Nanobody variants against a KTSC domain-containing protein

Target, a KTSC domain-containing protein from the Bacteroidota/Chlorobiota group: MDLKWQEIGFDSDNIERIAHDGQKLYVEFKKTGKGYYYEDVSYEIFVRIMNKEVYSKSEGKPSFGATFNMLVIKSGFIGEQYR

Starting nanobody (VHH), numbered sequentially along its chain: QVQLQESGGGLVQAGGSLRLSCAASGRISSILAIGWYRQAPGKEREFVATIAESGRTNYADSVKGRFTISRDNAKNTVYLQMNSLKPEDTAVYYCAAWDIDKIEVFTRNPDSVSYWGQGTQVTVSS

In silico complex, binder last:
Amino acid sequence: MDLKWQEIGFDSDNIERIAHDGQKLYVEFKKTGKGYYYEDVSYEIFVRIMNKEVYSKSEGKPSFGATFNMLVIKSGFIGEQYR
Amino acid sequence: QVQLQESGGGLVQAGGSLRLSCAASGRISSILAIGWYRQAPGKEREFVATIAESGRTNYADSVKGRFTISRDNAKNTVYLQMNSLKPEDTAVYYCAAWDIDKIEVFTRNPDSVSYWGQGTQVTVSS
């Protein structure tokens, strides 16, 4: 029931916090305050996001947001809004 | 701008098949996915299927196993193969596209769609 949130807003332009419960990825966005879950995004993808594998040109560094965009959004996973 | 042109709609008997096409043109480099919605009279537009640039597909539960979405990248065209059609599949089918530069997330909510086609009628008679 309780998610183990990673509070990453201090080091991300877009994402406030992110979690994975073993089945679903959860992401909450800073600008909109909206939250989405993804039923088919693996824990491995969550780990890769937390490792900031993708460089962000706009931030000038490896980025949680750029990695999330590349691995989840651009890969075509459909999010479901919960908040 | 992006233009989406549907084709392939028509009248078909229950149990039959149709293939819809959606040709995309214009500034398509930022389109992450193309898909289909449908709207029956008096109902809200509902999600049918998507195919992402990555090749990932998603289907509504009501069409899984009967409909197949595919893409020809050389023609910038997406196809919806509709088999085992039922009268409840009767609707106007709309092509939809998501622009990565306009969305926060990719969702099934029609409000997340960046561009719509004009629609093609599919009528399934019993």

Nothing was measured experimentally; all structures and binding effects were predicted by computation.

Variant 1. Put simply, methionine in place of Thr107 was predicted to make the binder stick far less tightly. In CDR3, threonine had rested against Tyr36 on a target strand. The variant could not be placed reliably on the target, so its contacts were unknown, though the longer side chain may not have fitted. The starting design remained the current lead.

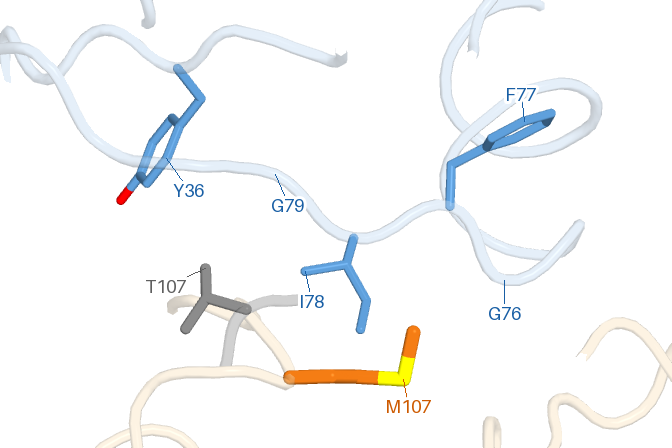
Methionine (orange) in place of Thr107 (gray), laid onto the earlier pose, with target Tyr36 and Gly76 to Gly79 in blue. Each close-up shows one of several predicted models, with close polar atoms joined by dashes; only those that persist from model to model count as bonds in the text.

Variant 2. Adding tryptophan in place of Glu53 was expected to leave binding about the same. Neither side chain held a lasting contact with the target from this CDR2 position, which probably explained the tolerance for such different chemistry. Binder Val105 gained a contact with target Tyr38, but the mutation was not kept.

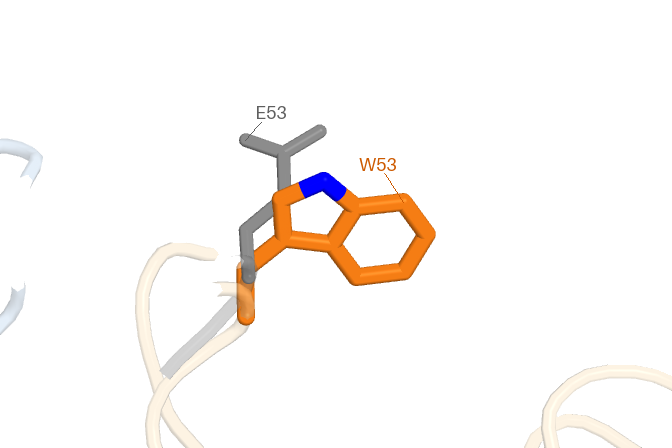
Tryptophan in place of Glu53, with no target residue close enough to draw.

Variant 3. Tryptophan in place of Ile100 left the binder about as potent as the current lead in predicted binding. The larger CDR3 side chain kept isoleucine's contacts with target Ile73 and Lys74 and also reached helical Asn69. However, binder Glu104 let go of target Thr32, and binder Val105 of target Ile73. Gains and losses may have cancelled, and isoleucine stayed.

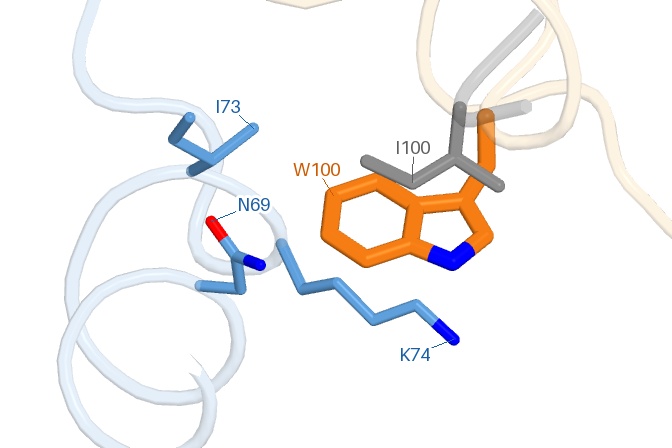
Tryptophan in place of Ile100, beside target Asn69, Ile73 and Lys74.

Variant 4. The bottom line on valine in place of Pro110 was essentially unaffected predicted binding. This CDR3 position had no steady hold on the target before or after, and the result suggested that the loop did not depend on proline's rigidity there. The current lead was unchanged.

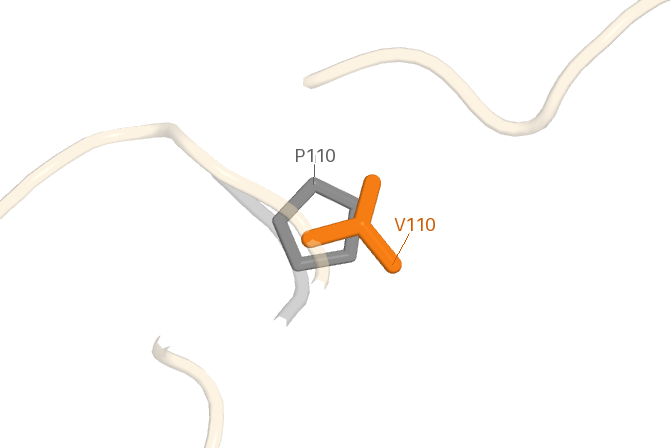
Valine in place of Pro110, with no target residue within drawing range.

Variant 5. In short, asparagine in place of Arg56 made the modelled binder stick less tightly. This CDR2 arginine had hydrogen-bonded to the backbone of target Ser75 and lain against Gly76 and Phe77 in the same loop. Asparagine kept only the hydrogen bond, apparently being too short to cover that surface. Arginine was retained.

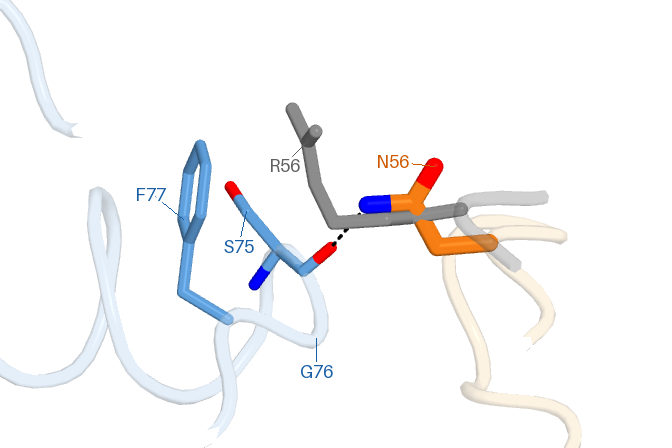
Asparagine in place of Arg56, beside target Ser75, Gly76 and Phe77.

Variant 6. Introducing isoleucine in place of Arg108 was expected to make binding tighter. The CDR3 arginine had touched target Ile78 and formed a salt bridge with target Glu80; isoleucine kept just the Ile78 contact. Exposed salt bridges often contribute little because water competes for both charges, so a compact hydrophobic partner for Ile78 may have been worth more. This variant became the current lead.

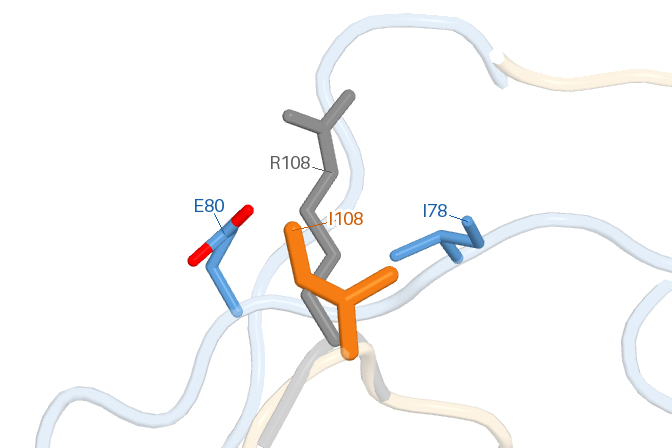
Isoleucine in place of Arg108, beside target Ile78 and Glu80.

Variant 7. Valine in place of Glu104 was predicted to render the binder less potent at binding than the current lead. This CDR3 glutamate had packed against target Phe29 and Thr32 and hydrogen-bonded to the latter. Valine, whose side chain cannot form hydrogen bonds, touched only Phe29, and binder Ile100 lost target Ile73. Reduced reach and polarity were plausible causes, and glutamate stayed.

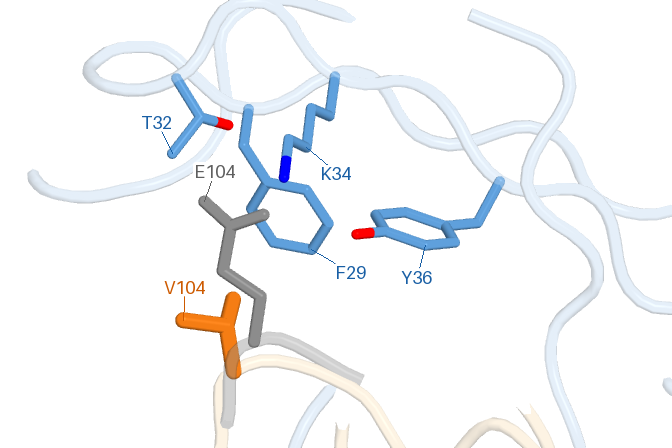
Valine in place of Glu104, near target Phe29, Thr32, Lys34 and Tyr36.

Variant 8. For threonine in place of Phe106, the bottom line was far poorer predicted binding. The CDR3 phenylalanine had covered target Gly76 and Ile78 while its backbone hydrogen-bonded to that of target Gly79. No dependable binding arrangement emerged for the variant, so an anchoring role for the ring could only be inferred. The mutation was dropped.

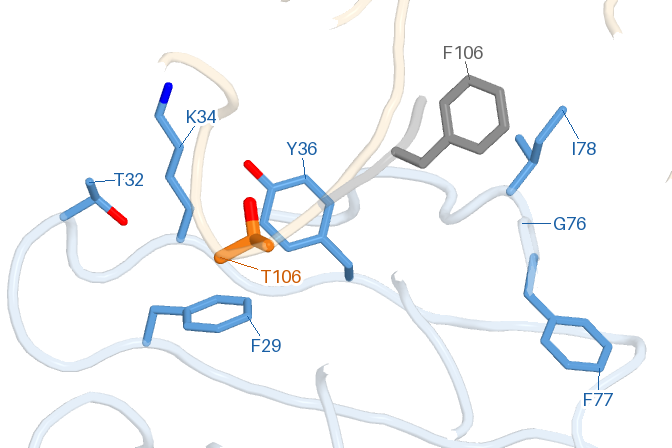
Threonine in place of Phe106, laid onto the earlier pose, with target residues including Tyr36, Gly76, Phe77 and Ile78.

Variant 9. Put simply, phenylalanine in place of Val105 made the computed grip on the target much looser. Valine had nestled among target Phe29, Tyr36, Phe68 and Ile73, whereas the ring met only Phe29 and Tyr36. Binder Ile100 and Glu104 also lost packing, although binder Phe47, Ala52 and Asn58 gained contacts at target Gly76 or Ile78. The extra bulk may have displaced CDR3, and valine was kept.

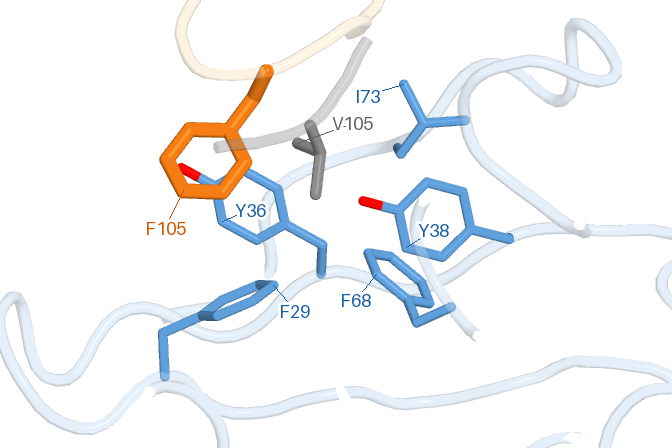
Phenylalanine in place of Val105, with target Phe29, Tyr36, Tyr38, Phe68 and Ile73.

Variant 10. Adding histidine in place of Ser114 was predicted to tighten binding. Neither residue made steady contact with the target from this part of CDR3, and binder Ile100 lost its packing against target Ile73 and Lys74. The contacts did not explain the gain. His114 was carried forward with Ile108 in the current lead.

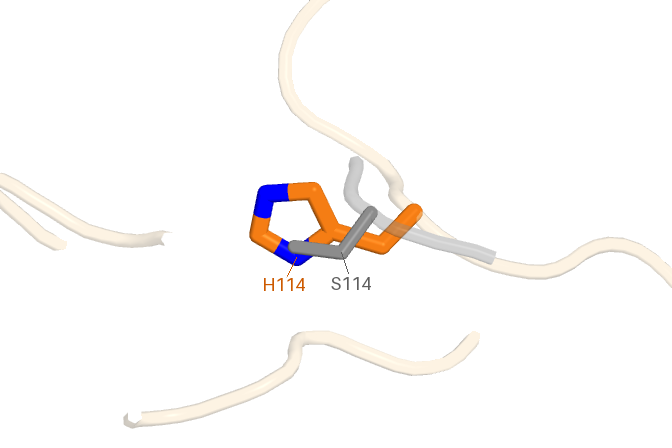
Histidine in place of Ser114, with no target residue near enough to show.

Variant 11. Asparagine in place of Arg56, now tried on the updated lead, rendered the binder far less potent in modelled binding. Arginine's packing against target Gly76 and Phe77 was lost again, and the hydrogen bond moved from the backbone of Ser75 to that of Gly76. Binder Ile100 regained target Lys74, but binder Glu104 lost its bond to target Tyr36, and binder Val105 left target Ile73. Arginine stayed, its length again appearing useful.

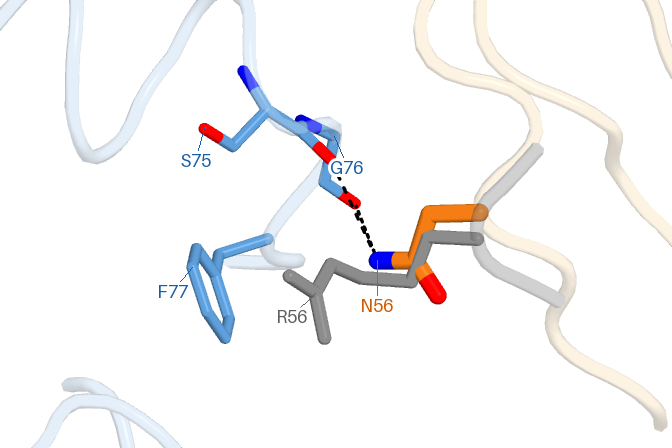
Asparagine in place of Arg56, with target Ser75, Gly76 and Phe77.

Variant 12. The bottom line on histidine in place of Asn58 was improved predicted binding. Asparagine had only leaned on target Ile78. Histidine preserved that contact and added a hydrogen bond to the backbone of target Gly76. Its ring, offering both a flat face and polar nitrogens, probably suited a loop with hydrophobic surface beside accessible backbone. This CDR2 mutation joined the current lead.

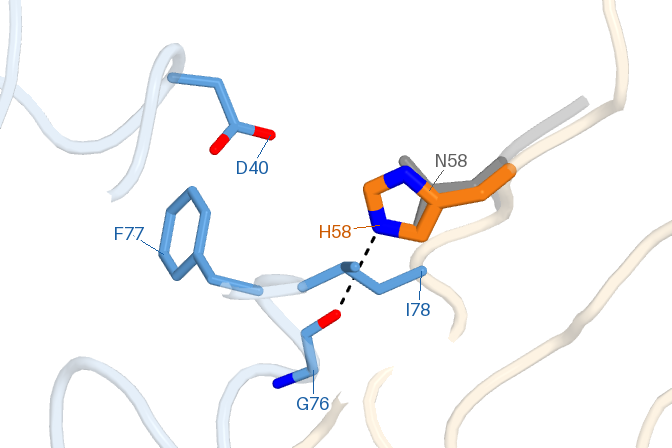
Histidine in place of Asn58, near target Asp40, Gly76, Phe77 and Ile78.

Variant 13. In plain terms, serine in place of Glu104 was predicted to make the binder hold far less tightly. Glutamate had packed against target Phe29 and Thr32 and hydrogen-bonded to Thr32 and Tyr36. Serine merely grazed target Ile73, and binder Val105 lost target Tyr38. A polar group on so short a side chain seemed unable to reach glutamate's partners, and the mutation was discarded.

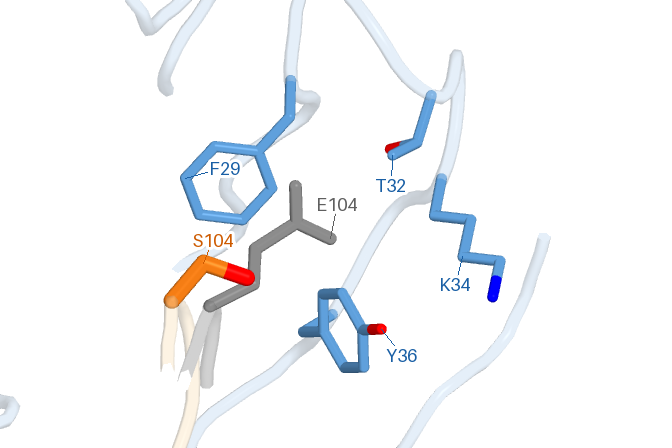
Serine in place of Glu104, with target Phe29, Thr32, Lys34 and Tyr36.

Variant 14. Putting threonine in place of Glu104 was expected to make binding much weaker. It too gave up glutamate's contacts and only brushed target Ile73. Binder Ala52, Trp98 and Phe106 found new contacts, while binder Leu32 lost target Ile73 and binder Ser54 and Arg56 lost interactions with target Ser75. Such scattered changes suggested that the binder had shifted on the target. Glutamate was retained.

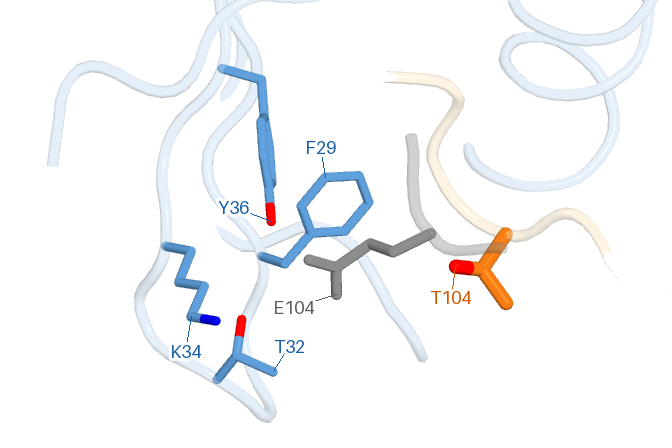
Threonine in place of Glu104, with target Phe29, Thr32, Lys34 and Tyr36.

Variant 15. Arginine in place of Ile108, a return to the starting residue, left the binder far less potent than the current lead in computed binding. Contact with target Ile78 persisted and the salt bridge to Glu80 returned. However, binder Glu104 lost its packing with target Thr32 and its bond to Tyr36, and binder Val105 lost target Tyr38. Accommodating arginine may have strained the rest of CDR3, and isoleucine stayed.

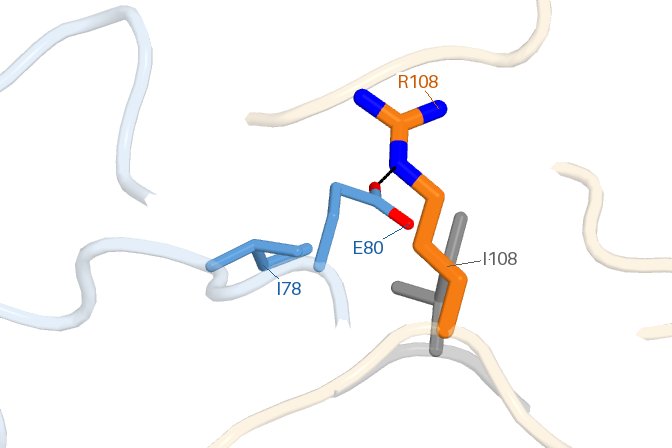
Arginine in place of Ile108, beside target Ile78 and Glu80.

Variant 16. For threonine in place of Ser54, the upshot was poorer predicted binding. Both CDR2 residues sat against target Ser75 and hydrogen-bonded to its backbone. The only contact lost lay elsewhere, between binder Val105 and target Tyr38, so the local contacts did not explain the cost of the added methyl group. Serine was kept.

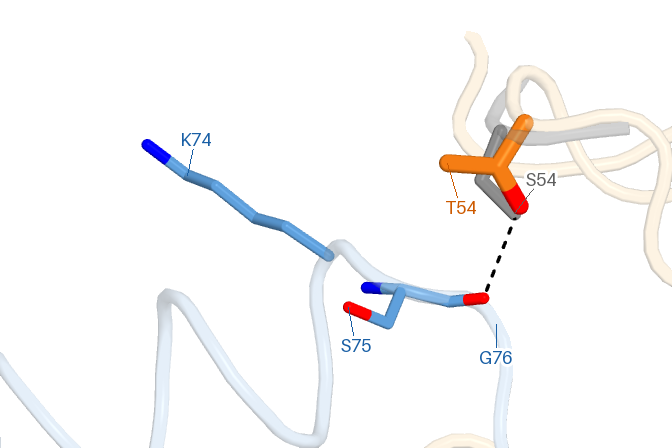
Threonine in place of Ser54, beside target Lys74, Ser75 and Gly76.

Variant 17. Put simply, isoleucine in place of Val105 made the modelled binder stick far less tightly. Valine had contacted target Phe29, Tyr36, Tyr38 and Ile73; isoleucine kept only Phe29 and Tyr36. Binder Leu32, Ser54 and Arg56 also lost packing. As with phenylalanine, the result suggested a pocket with little spare room, even for one more carbon. The mutation was not carried forward.

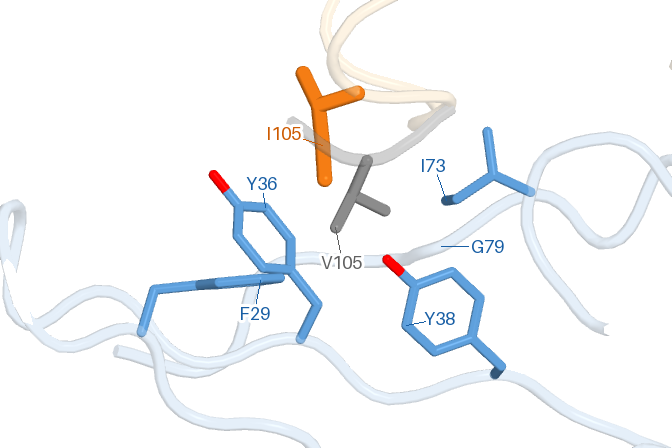
Isoleucine in place of Val105, with target Phe29, Tyr36, Tyr38, Ile73 and Gly79.

Variant 18. Adding tyrosine in place of Phe106 was expected to weaken binding greatly. Tyrosine kept the contacts with target Gly76 and Ile78 and the backbone bond to Gly79, and also touched Phe77. Yet binder Glu104 lost its bond to target Tyr36, and binder Val105 lost target Tyr38. Making room for the hydroxyl may have unsettled these neighbours, and phenylalanine stayed.

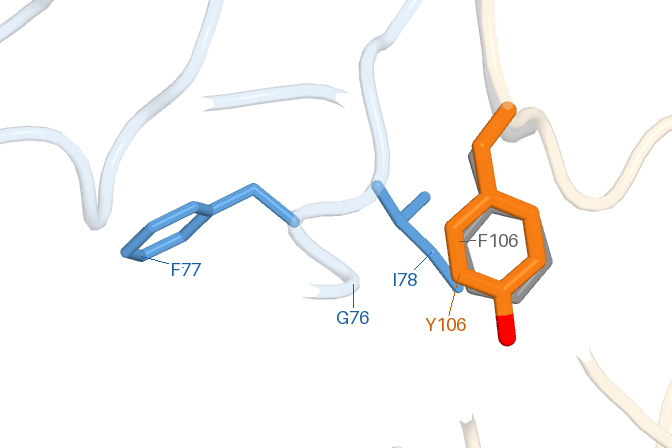
Tyrosine in place of Phe106, beside target Gly76, Phe77 and Ile78.

The best design overall was variant 12, with histidine in place of Asn58, isoleucine in place of Arg108 and histidine in place of Ser114. It was predicted to bind far better than the starting nanobody, and its interface was modelled with confidence.

Final sequence: QVQLQESGGGLVQAGGSLRLSCAASGRISSILAIGWYRQAPGKEREFVATIAESGRTHYADSVKGRFTISRDNAKNTVYLQMNSLKPEDTAVYYCAAWDIDKIEVFTINPDSVHYWGQGTQVTVSS

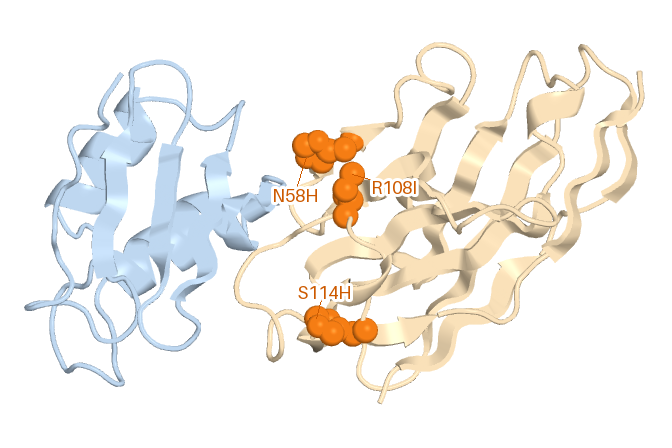
The whole final complex, with the target pale blue, the binder pale orange and the mutated side chains His58, Ile108 and His114 as orange spheres.

The predictions favored an interface carried by binder residues 104 to 108 in CDR3. Position 104 did best with glutamate, long and polar enough to hydrogen-bond to target Thr32 and Tyr36. Position 105 suited a small hydrophobic valine among target Phe29, Tyr36, Tyr38 and Ile73. Phenylalanine was preferred at 106, over target Gly76 and Ile78, and compact threonine at 107, against target Tyr36. At 108, isoleucine against target Ile78 was favored over arginine despite the lost salt bridge.

In CDR2, the predictions favored side chains that both packed against the target's Ser75 to Ile78 loop and hydrogen-bonded to its backbone: small Ser54, long Arg56 and aromatic His58. Binder Leu32 and Ile100 added contacts at target Ile73 or Lys74, and binder His114 helped for reasons the contacts did not reveal. Positions 53, 100 and 110 each tolerated the one mutation tried. The changes to avoid, by these predictions, were shorter side chains at 56 or 104, larger ones at 54, 105 or 107, threonine or tyrosine at 106, and arginine at 108.